# Mutational analysis of a nanobody designed against a Spirodela cystatin

The target is a cystatin domain-containing protein from *Spirodela intermedia*.

Target sequence: MRTQLPSILLLLAVLSAVAFQSHATKGYPTPGWNRIKKVEDYHVQSIARFAVAEHNRQTGDKLEYVRIYRGYVDGQYYRLFIQATDQVKARKYEAVVFEKLWDKVRELVYFRSSS

Starting nanobody, numbered sequentially along the chain: QVQLQESGGGLVQPGGSLRLSCAASGTISALYLAGWYRQAPGKERELVASILHTGRTEYAESVEGRFTISRDNVKNTLYLQMNSLKPEDTAMYYCRDILNDSWGQGTQVTVSS

Modelled complex:
Amino acid sequence: MRTQLPSILLLLAVLSAVAFQSHATKGYPTPGWNRIKKVEDYHVQSIARFAVAEHNRQTGDKLEYVRIYRGYVDGQYYRLFIQATDQVKARKYEAVVFEKLWDKVRELVYFRSSS
Amino acid sequence: QVQLQESGGGLVQPGGSLRLSCAASGTISALYLAGWYRQAPGKERELVASILHTGRTEYAESVEGRFTISRDNVKNTLYLQMNSLKPEDTAMYYCRDILNDSWGQGTQVTVSS
């Protein structure tokens, strides 16, 4: 029960953010990558960690997540610019993740070096 | 730079079908994450369907079961098969390479009895 309260609040925040973007730009907005103001948000951080973990699973790499330095959202897609380390040097990467919260689906769409 | 060219729009009666095409050129990653959007007069431009390079698709609720998005990786072309068309499907339809944030100029679809 207690573990679901953060998820419910996070879900409401995500739905509000999506609805706010649509309604706040009521004058005929153009879809596009909208900057995430607070990348330290727990949900956004969890997406970044997923991207690194899934990349490692797919490639055999052993990257460790460090931080997000810039992020964008476009509907259900997150585009995160992150730092991760191979235990020698931290490098910059671009990750795109698809997320459908109701179905608990995350898929790593794209992960590449962005240095 | 990705350049996109839509085709296949036109006038059709309710219940009819149309197939939209979007040819992409430029970057090798063209259409890896792509979609069709539409905009009716006085409304926001909205996502109709999207497709990931993995083949996963998503549809707006209003078109689910009637529209099918697909891609031809050899021709670097995105398609939208539109069946059982309704007057409310009337709009300018746009192809977008979402990853590269590139748009076509649009193709008009008009469904009128």
């Amino acid at each position: 029960m207690r573990t679901q309260l953060p998820s419910i609040l996070l879900l409401l925040a995500v739905l509000s953010a999506v609805a706010f973007q649509s309604h706040a730009t009521k004058g005929y907005p153009t879809p596009g990558w909208n900057r995430i103001k607070k990348v330290e948000d727990y949900h956004v951080q969890s997406i970044a960690r997923f991207a690194v973990a899934e990349h490692n699973r797919q490639t055999g790499d052993k990257l460790e997540y460090v931080r997000i330095y810039r992020g964008y959202v476009d509907g259900q897609y997150y585009r995160l610019f992150i730092q991760a380390t191979d235990q020698v040097k931290a490098r910059k990467y671009e990750a795109v993740v698809f997320e459908k919260l109701w179905d608990k689906v995350r898929e790593l769409v794209y992960f590449r070096s962005s240095s | 730079q990705v350049q996109l060219q839509e085709s296949g729009g036109g006038l059709v009666q309710p219940g009819g079908s149309l197939r939209l095409s979007c040819a992409a050129s430029g970057t090798i990653s063209a259409l890896y994450l792509a979609g069709w959007y539409r905009q009716a007069p006085g409304k926001e431009r909205e996502l109709v369907a999207s497709i990931l390079h993995t083949g996963r698709t998503e549809y707006a609720e209003s078109v689910e079961g009637r529209f099918t998005i697909s891609r031809d990786n050899v021709k670097n072309t995105l398609y939208l098969q539109m069946n059982s068309l309704k007057p409310e499907d009337t709009a300018m339809y746009y192809c977008r390479d979402i990853l590269n944030d590139s748009w076509g100029q649009g193709t008009q679809v008009t469904v009128s009895s």

All structures and effects described here come from computational prediction, not measurement.

## 1. L99Y

Leu99, in the nanobody's CDR3, rests against target Tyr110 and forms a backbone hydrogen bond with target Arg79. The tyrosine variant ranks far lower than the parent sequence and is discarded. It has no reliably modelled binding mode, possibly because the site cannot accommodate a ring tipped with a hydroxyl.

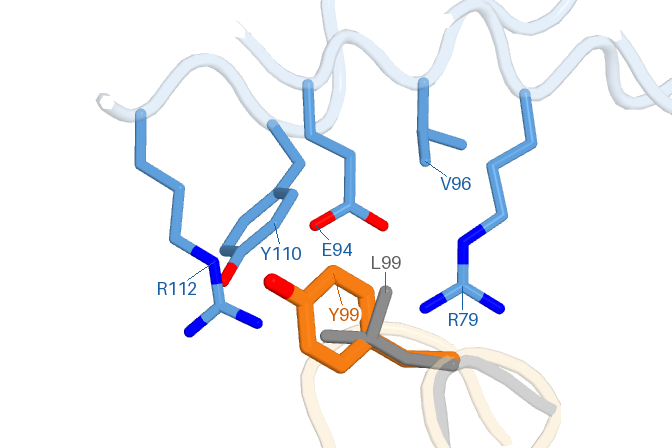
L99Y overlaid on the parent pose near target Arg79, Val96 and Tyr110, with the old side chain gray, the new one orange and target residues blue. Here and below, any dashes link polar atoms that lie close in one sampled model; the discussion ignores those that don't recur across predictions.

## 2. T54D

In CDR2, Thr54 hydrogen-bonds to target Glu107. Aspartate here underperforms in silico, so threonine stays. The variant's placement is uncertain, but replacing a hydrogen-bond donor with a negative charge beside a glutamate plausibly causes repulsion.

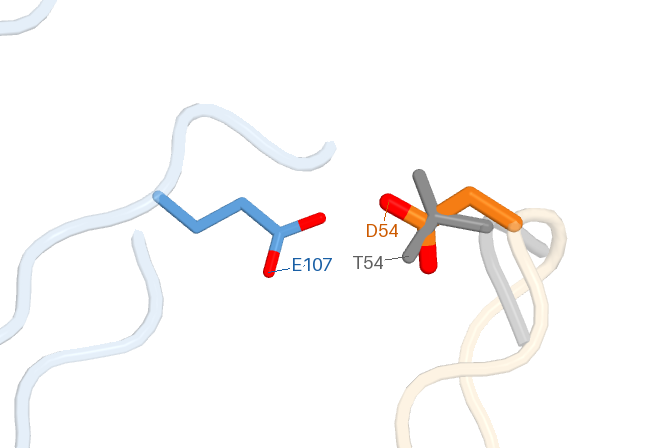
T54D overlaid on the parent pose beside target Glu107.

## 3. S50A

Ser50, also in CDR2, forms a hydrogen bond with target Tyr77. Predicted affinity is lower with alanine, which is not adopted. No dependable complex emerges, although the missing hydroxyl suggests that this polar contact matters.

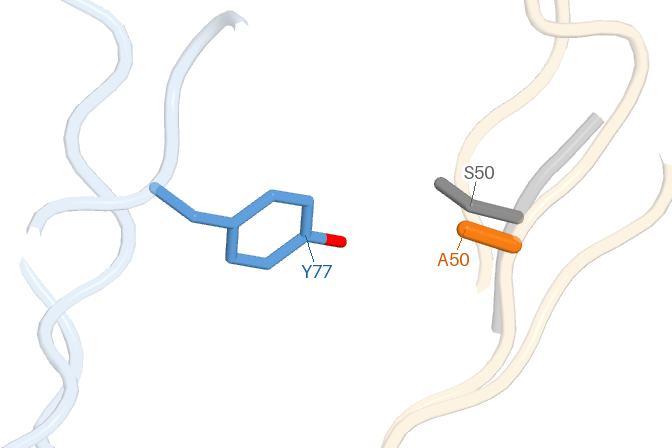
S50A beside target Tyr77.

## 4. S50Y

Tyrosine next replaces the same serine, the partner of target Tyr77. This variant is predicted to bind much more weakly and is set aside. Its pose is unresolved; a hydroxyl carried on a bulky ring probably cannot occupy the space that suits serine.

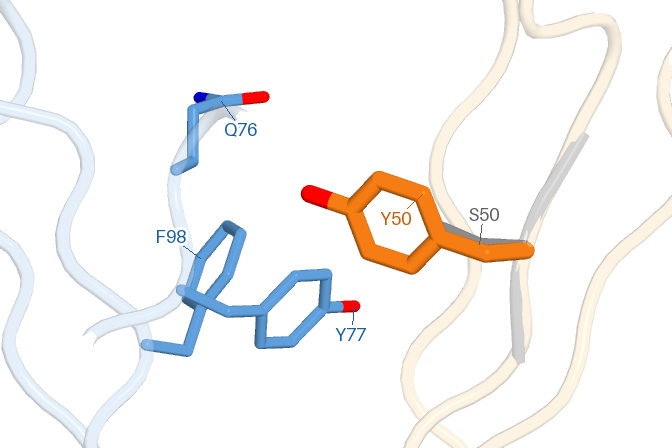
S50Y overlaid on the parent pose among target Gln76, Tyr77 and Phe98.

## 5. L52I

Leu52 of CDR2 lies against target Tyr77 and Val109. Its isomer isoleucine strongly outperforms it in silico, and the variant becomes the parent sequence. Ile52 keeps both contacts and also reaches target Phe98, while the nanobody's His53 gains a hydrogen bond to the backbone of target Val109. Branching nearer the main chain may fit this hydrophobic patch better and help seat the loop.

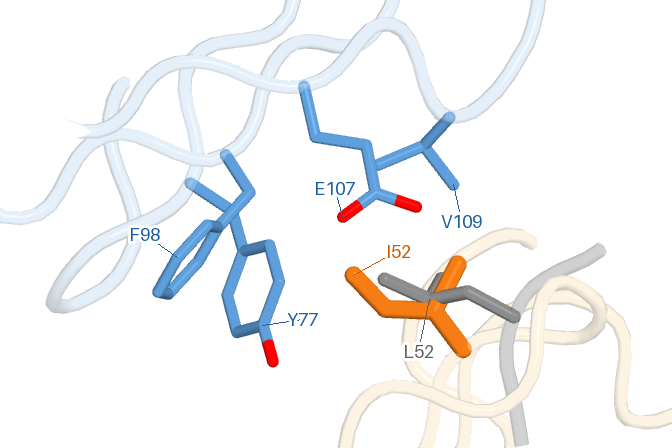
L52I among target Tyr77, Phe98, Glu107 and Val109.

## 6. S50D

In the new parent, the nanobody's Ser50 both touches and hydrogen-bonds to target Tyr77. Aspartate is expected to enhance affinity and is carried forward. The contacts are of the same kind as before, but a compact carboxylate may accept the tyrosine's hydrogen bond more effectively.

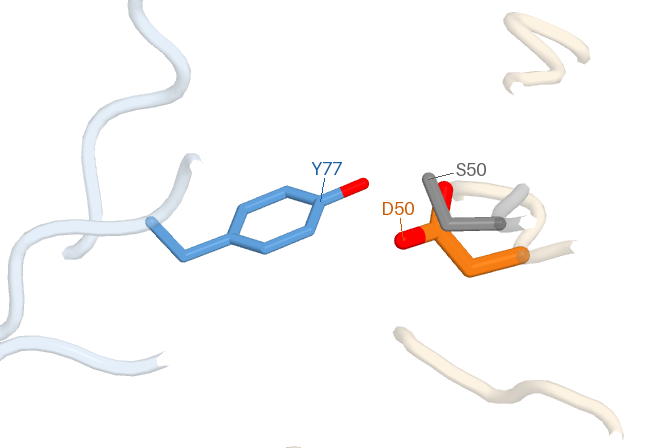
S50D beside target Tyr77.

## 7. D50L

Leucine replaces the nanobody's Asp50, which lies against and hydrogen-bonds to target Tyr77. Predicted affinity is much lower, and aspartate remains. The model cannot place this variant with confidence. Since leucine resembles aspartate in shape, the substitutions at this position together point to a need for a small, polar side chain.

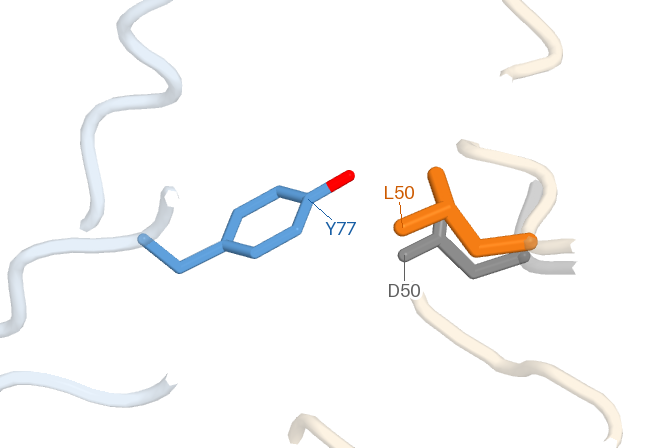
D50L beside target Tyr77.

## 8. L99I

Isoleucine replaces CDR3 Leu99, which contacts target Tyr110 and, through its backbone, target Arg79. The ranking is essentially unchanged, so the parent sequence stands. Ile99 preserves the backbone bond but leans on target Val96 instead of Tyr110, apparently trading one hydrophobic contact for a comparable one.

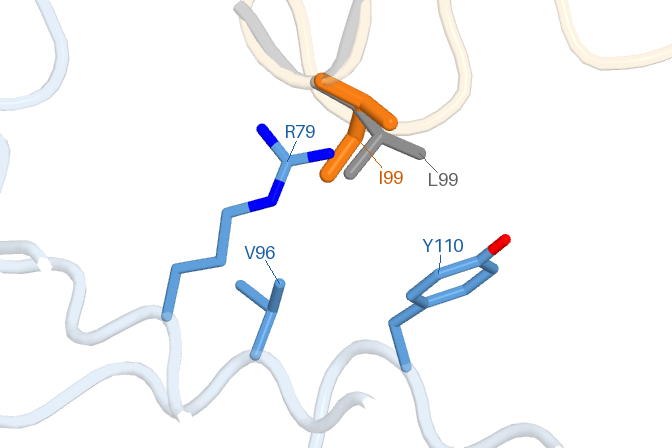
L99I among target Arg79, Val96 and Tyr110.

## 9. T54A+R56S

Both CDR2 residues engage target Glu107, Thr54 through a hydrogen bond and Arg56 through a salt bridge; Arg56 also rests on target Phe98. The double mutation is expected to reduce affinity sharply and is dropped.

Ala54 makes no lasting contact, and Ser56 offers only a hydrogen bond to Glu107. The nanobody's Ile52 also loses target Tyr77, and its His53 loses the bond to target Val109. The loop seems to loosen as a whole, though the two mutations' contributions cannot be separated.

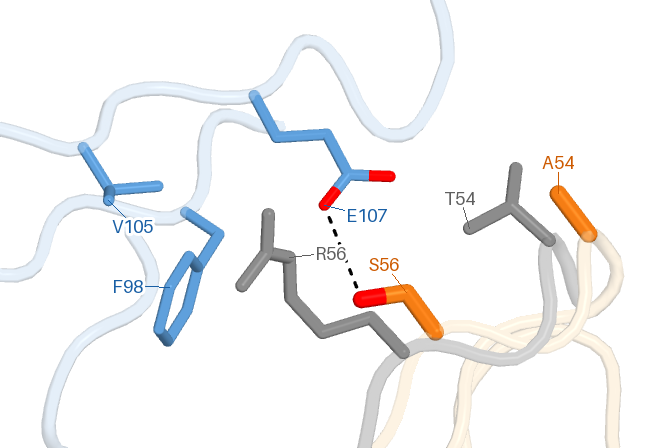
T54A+R56S near target Phe98, Val105 and Glu107.

## 10. L99F

Phenylalanine now replaces Leu99, the CDR3 residue that touches target Tyr110 and bonds to target Arg79. The variant is predicted to bind more tightly and becomes the parent sequence.

Phe99 retains the backbone bond and packs against target Arg79, Val96 and Tyr110 together. In CDR1, Tyr32 gains packing with target Val109 and a hydrogen bond to its backbone. The ring probably fills the site more fully than leucine or isoleucine. Tyrosine's earlier result may therefore reflect its hydroxyl, although it was tested in a different parent.

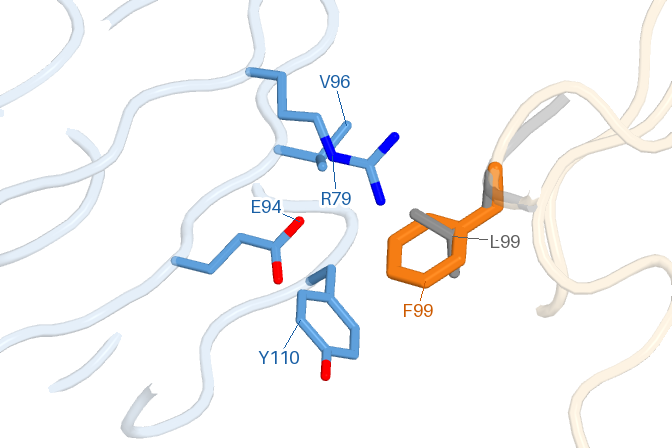
L99F among target Arg79, Glu94, Val96 and Tyr110.

## 11. A30S+L33I

Within CDR1, Ala30 has no persistent target contact, whereas Leu33 packs against target Tyr77. The variant ranks higher, and both mutations are retained.

Ser30 remains unengaged, while Ile33 touches target Val109 as well as Tyr77. However, the nanobody's Tyr32 gives up its Val109 contacts, and its Ile98 no longer packs against target Trp33. Broader packing by Ile33 is a plausible explanation, but neither mutation is tested alone.

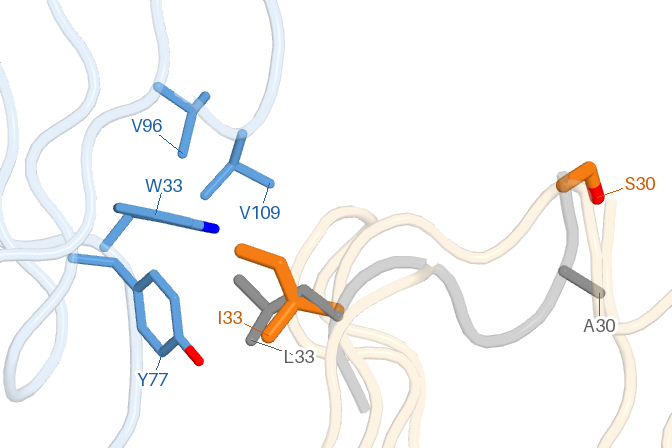
A30S+L33I near target Trp33, Tyr77, Val96 and Val109.

## 12. D101T

Asp101 of CDR3 only grazes target Gly32 and Trp33. With threonine the design underperforms in silico, so aspartate is kept. Thr101 still brushes Trp33, and so small a change in contacts does not explain the decline.

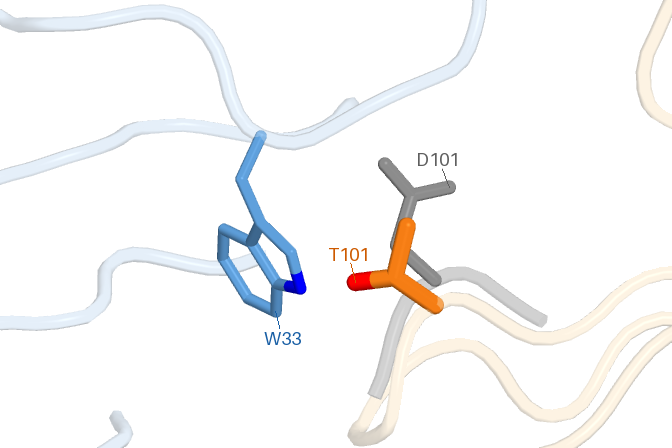
D101T beside target Trp33, with the parent overlaid on the variant's pose.

## 13. Y32G+I52T

Tyr32 in CDR1 rests on target Tyr110, and Ile52 in CDR2 on target Tyr77. Mutating both gives a far lower predicted affinity, and the parent sequence is retained. Gly32 makes no steady contact, while Thr52 still meets Tyr77. Added flexibility from glycine, reduced hydrophobicity from threonine, or both could be responsible.

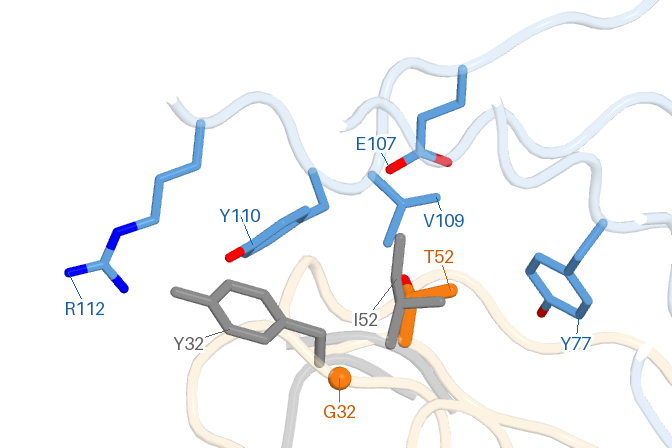
Y32G+I52T near target Tyr77, Val109 and Tyr110.

## 14. H53I

In the current parent, His53 of CDR2 makes only glancing contact with target Val109. Isoleucine ranks about level with it and is not adopted. Ile53 is just as peripheral, which may explain the tolerance; added packing between the nanobody's Glu58 and target Lys100 brings no evident benefit.

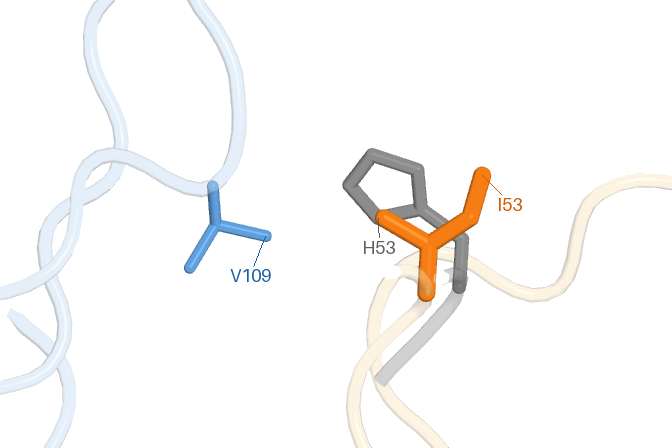
H53I beside target Val109.

## 15. Y32N

Asparagine replaces CDR1 Tyr32, whose ring lies against target Tyr110. Predicted affinity hardly changes, and tyrosine stays. Asn32 merely skims target Val109 and Tyr110, so the aromatic contact appears dispensable. Its loss alone is thus unlikely to explain the result for Y32G+I52T.

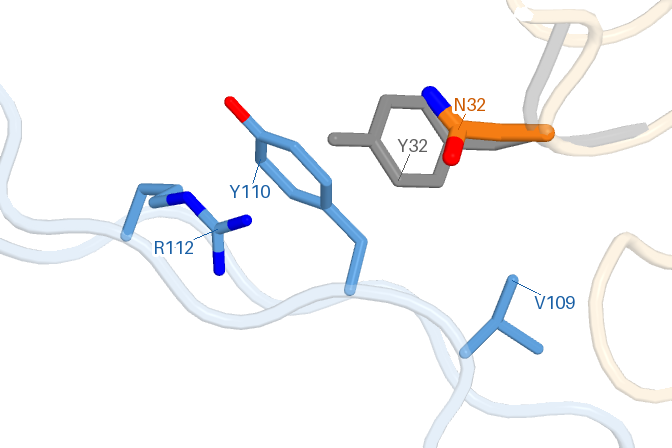
Y32N near target Val109, Tyr110 and Arg112.

## 16. Y32D+E58R

The nanobody's Tyr32 contacts target Tyr110, while Glu58 in CDR2 packs against target Phe98 and forms a salt bridge with target Lys100. This variant ranks much lower and is discarded.

Asp32 holds no stable contact, and Arg58 instead touches and hydrogen-bonds to target Gln76. The bond between the nanobody's Asp50 and target Tyr77 also disappears. Charge reversal beside Lys100 is a likely cause, but the new charge at position 32 may contribute.

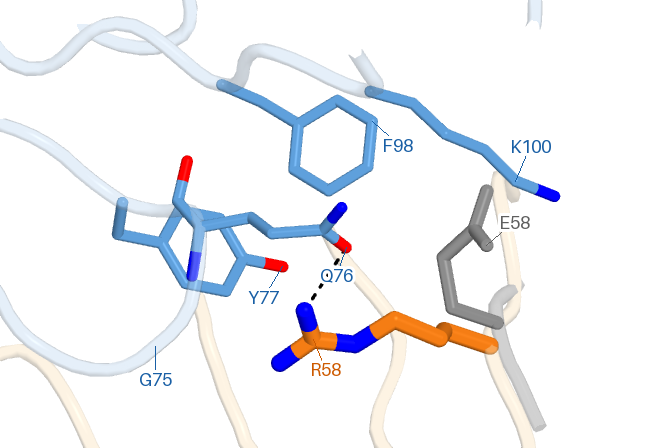
E58R among target Gln76, Tyr77, Phe98 and Lys100.

## 17. R56H

Arg56 in CDR2 lies against target Phe98 and pairs with target Glu107. The histidine variant performs comparably in silico, leaving the parent sequence in place. His56 loses the salt bridge but keeps the Phe98 contact, while the nanobody's Ile52 and Glu58 gain packing with target Phe98 and Lys100, respectively. Either these contacts compensate or the salt bridge contributes little.

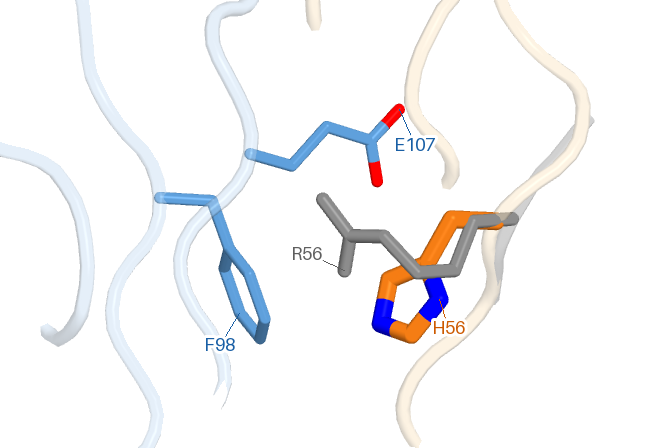
R56H near target Phe98 and Glu107.

## The resulting design and the target's preferences

The best design is the variant from section 11, which carries A30S+L33I+S50D+L52I+L99F. It ranks far above the starting nanobody, and its interface is modelled with confidence.

Final sequence: QVQLQESGGGLVQPGGSLRLSCAASGTISSLYIAGWYRQAPGKERELVADIIHTGRTEYAESVEGRFTISRDNVKNTLYLQMNSLKPEDTAMYYCRDIFNDSWGQGTQVTVSS

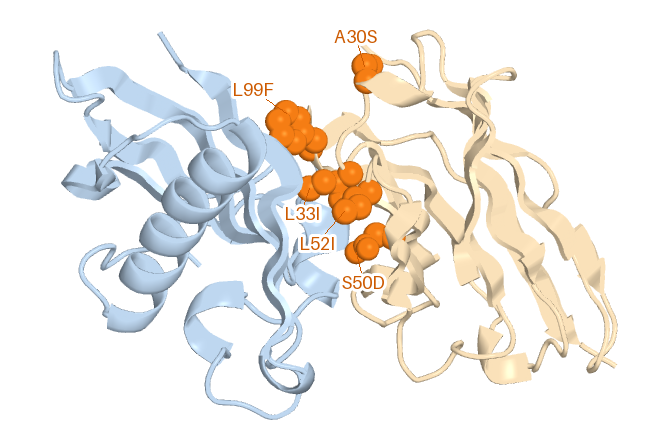
The final complex, with the target pale blue, the nanobody pale orange and side chains that differ from the start as orange spheres.

The predictions favor close hydrophobic packing on the target's strands. Isoleucine suits nanobody position 52, beside target Tyr77, and possibly position 33, which spans Tyr77 and Val109. Phenylalanine is preferred at position 99, against target Arg79, Val96 and Tyr110.

Around this packing, the models favor well-matched polar residues: aspartate at 50 for target Tyr77, threonine at 54 for target Glu107, and probably glutamate at 58 for target Lys100. Position 56 accepts arginine or histidine against target Phe98, while positions 32 and 53 tolerate asparagine and isoleucine, respectively. The nanobody's Arg96 pairs with target Asp74, the backbones of its Ile98 and Phe99 bond to target Trp33, and its framework Tyr37, Arg45 and Trp103 surround target Pro31, although the importance of these contacts is untested.

The predictions argue against nonpolar or bulky residues at nanobody position 50, aspartate at 54, tyrosine at 99 and threonine at 101. They also disfavor shortening residues 54 and 56 together, combining Gly32 with Thr52, and combining Asp32 with a charge reversal at 58.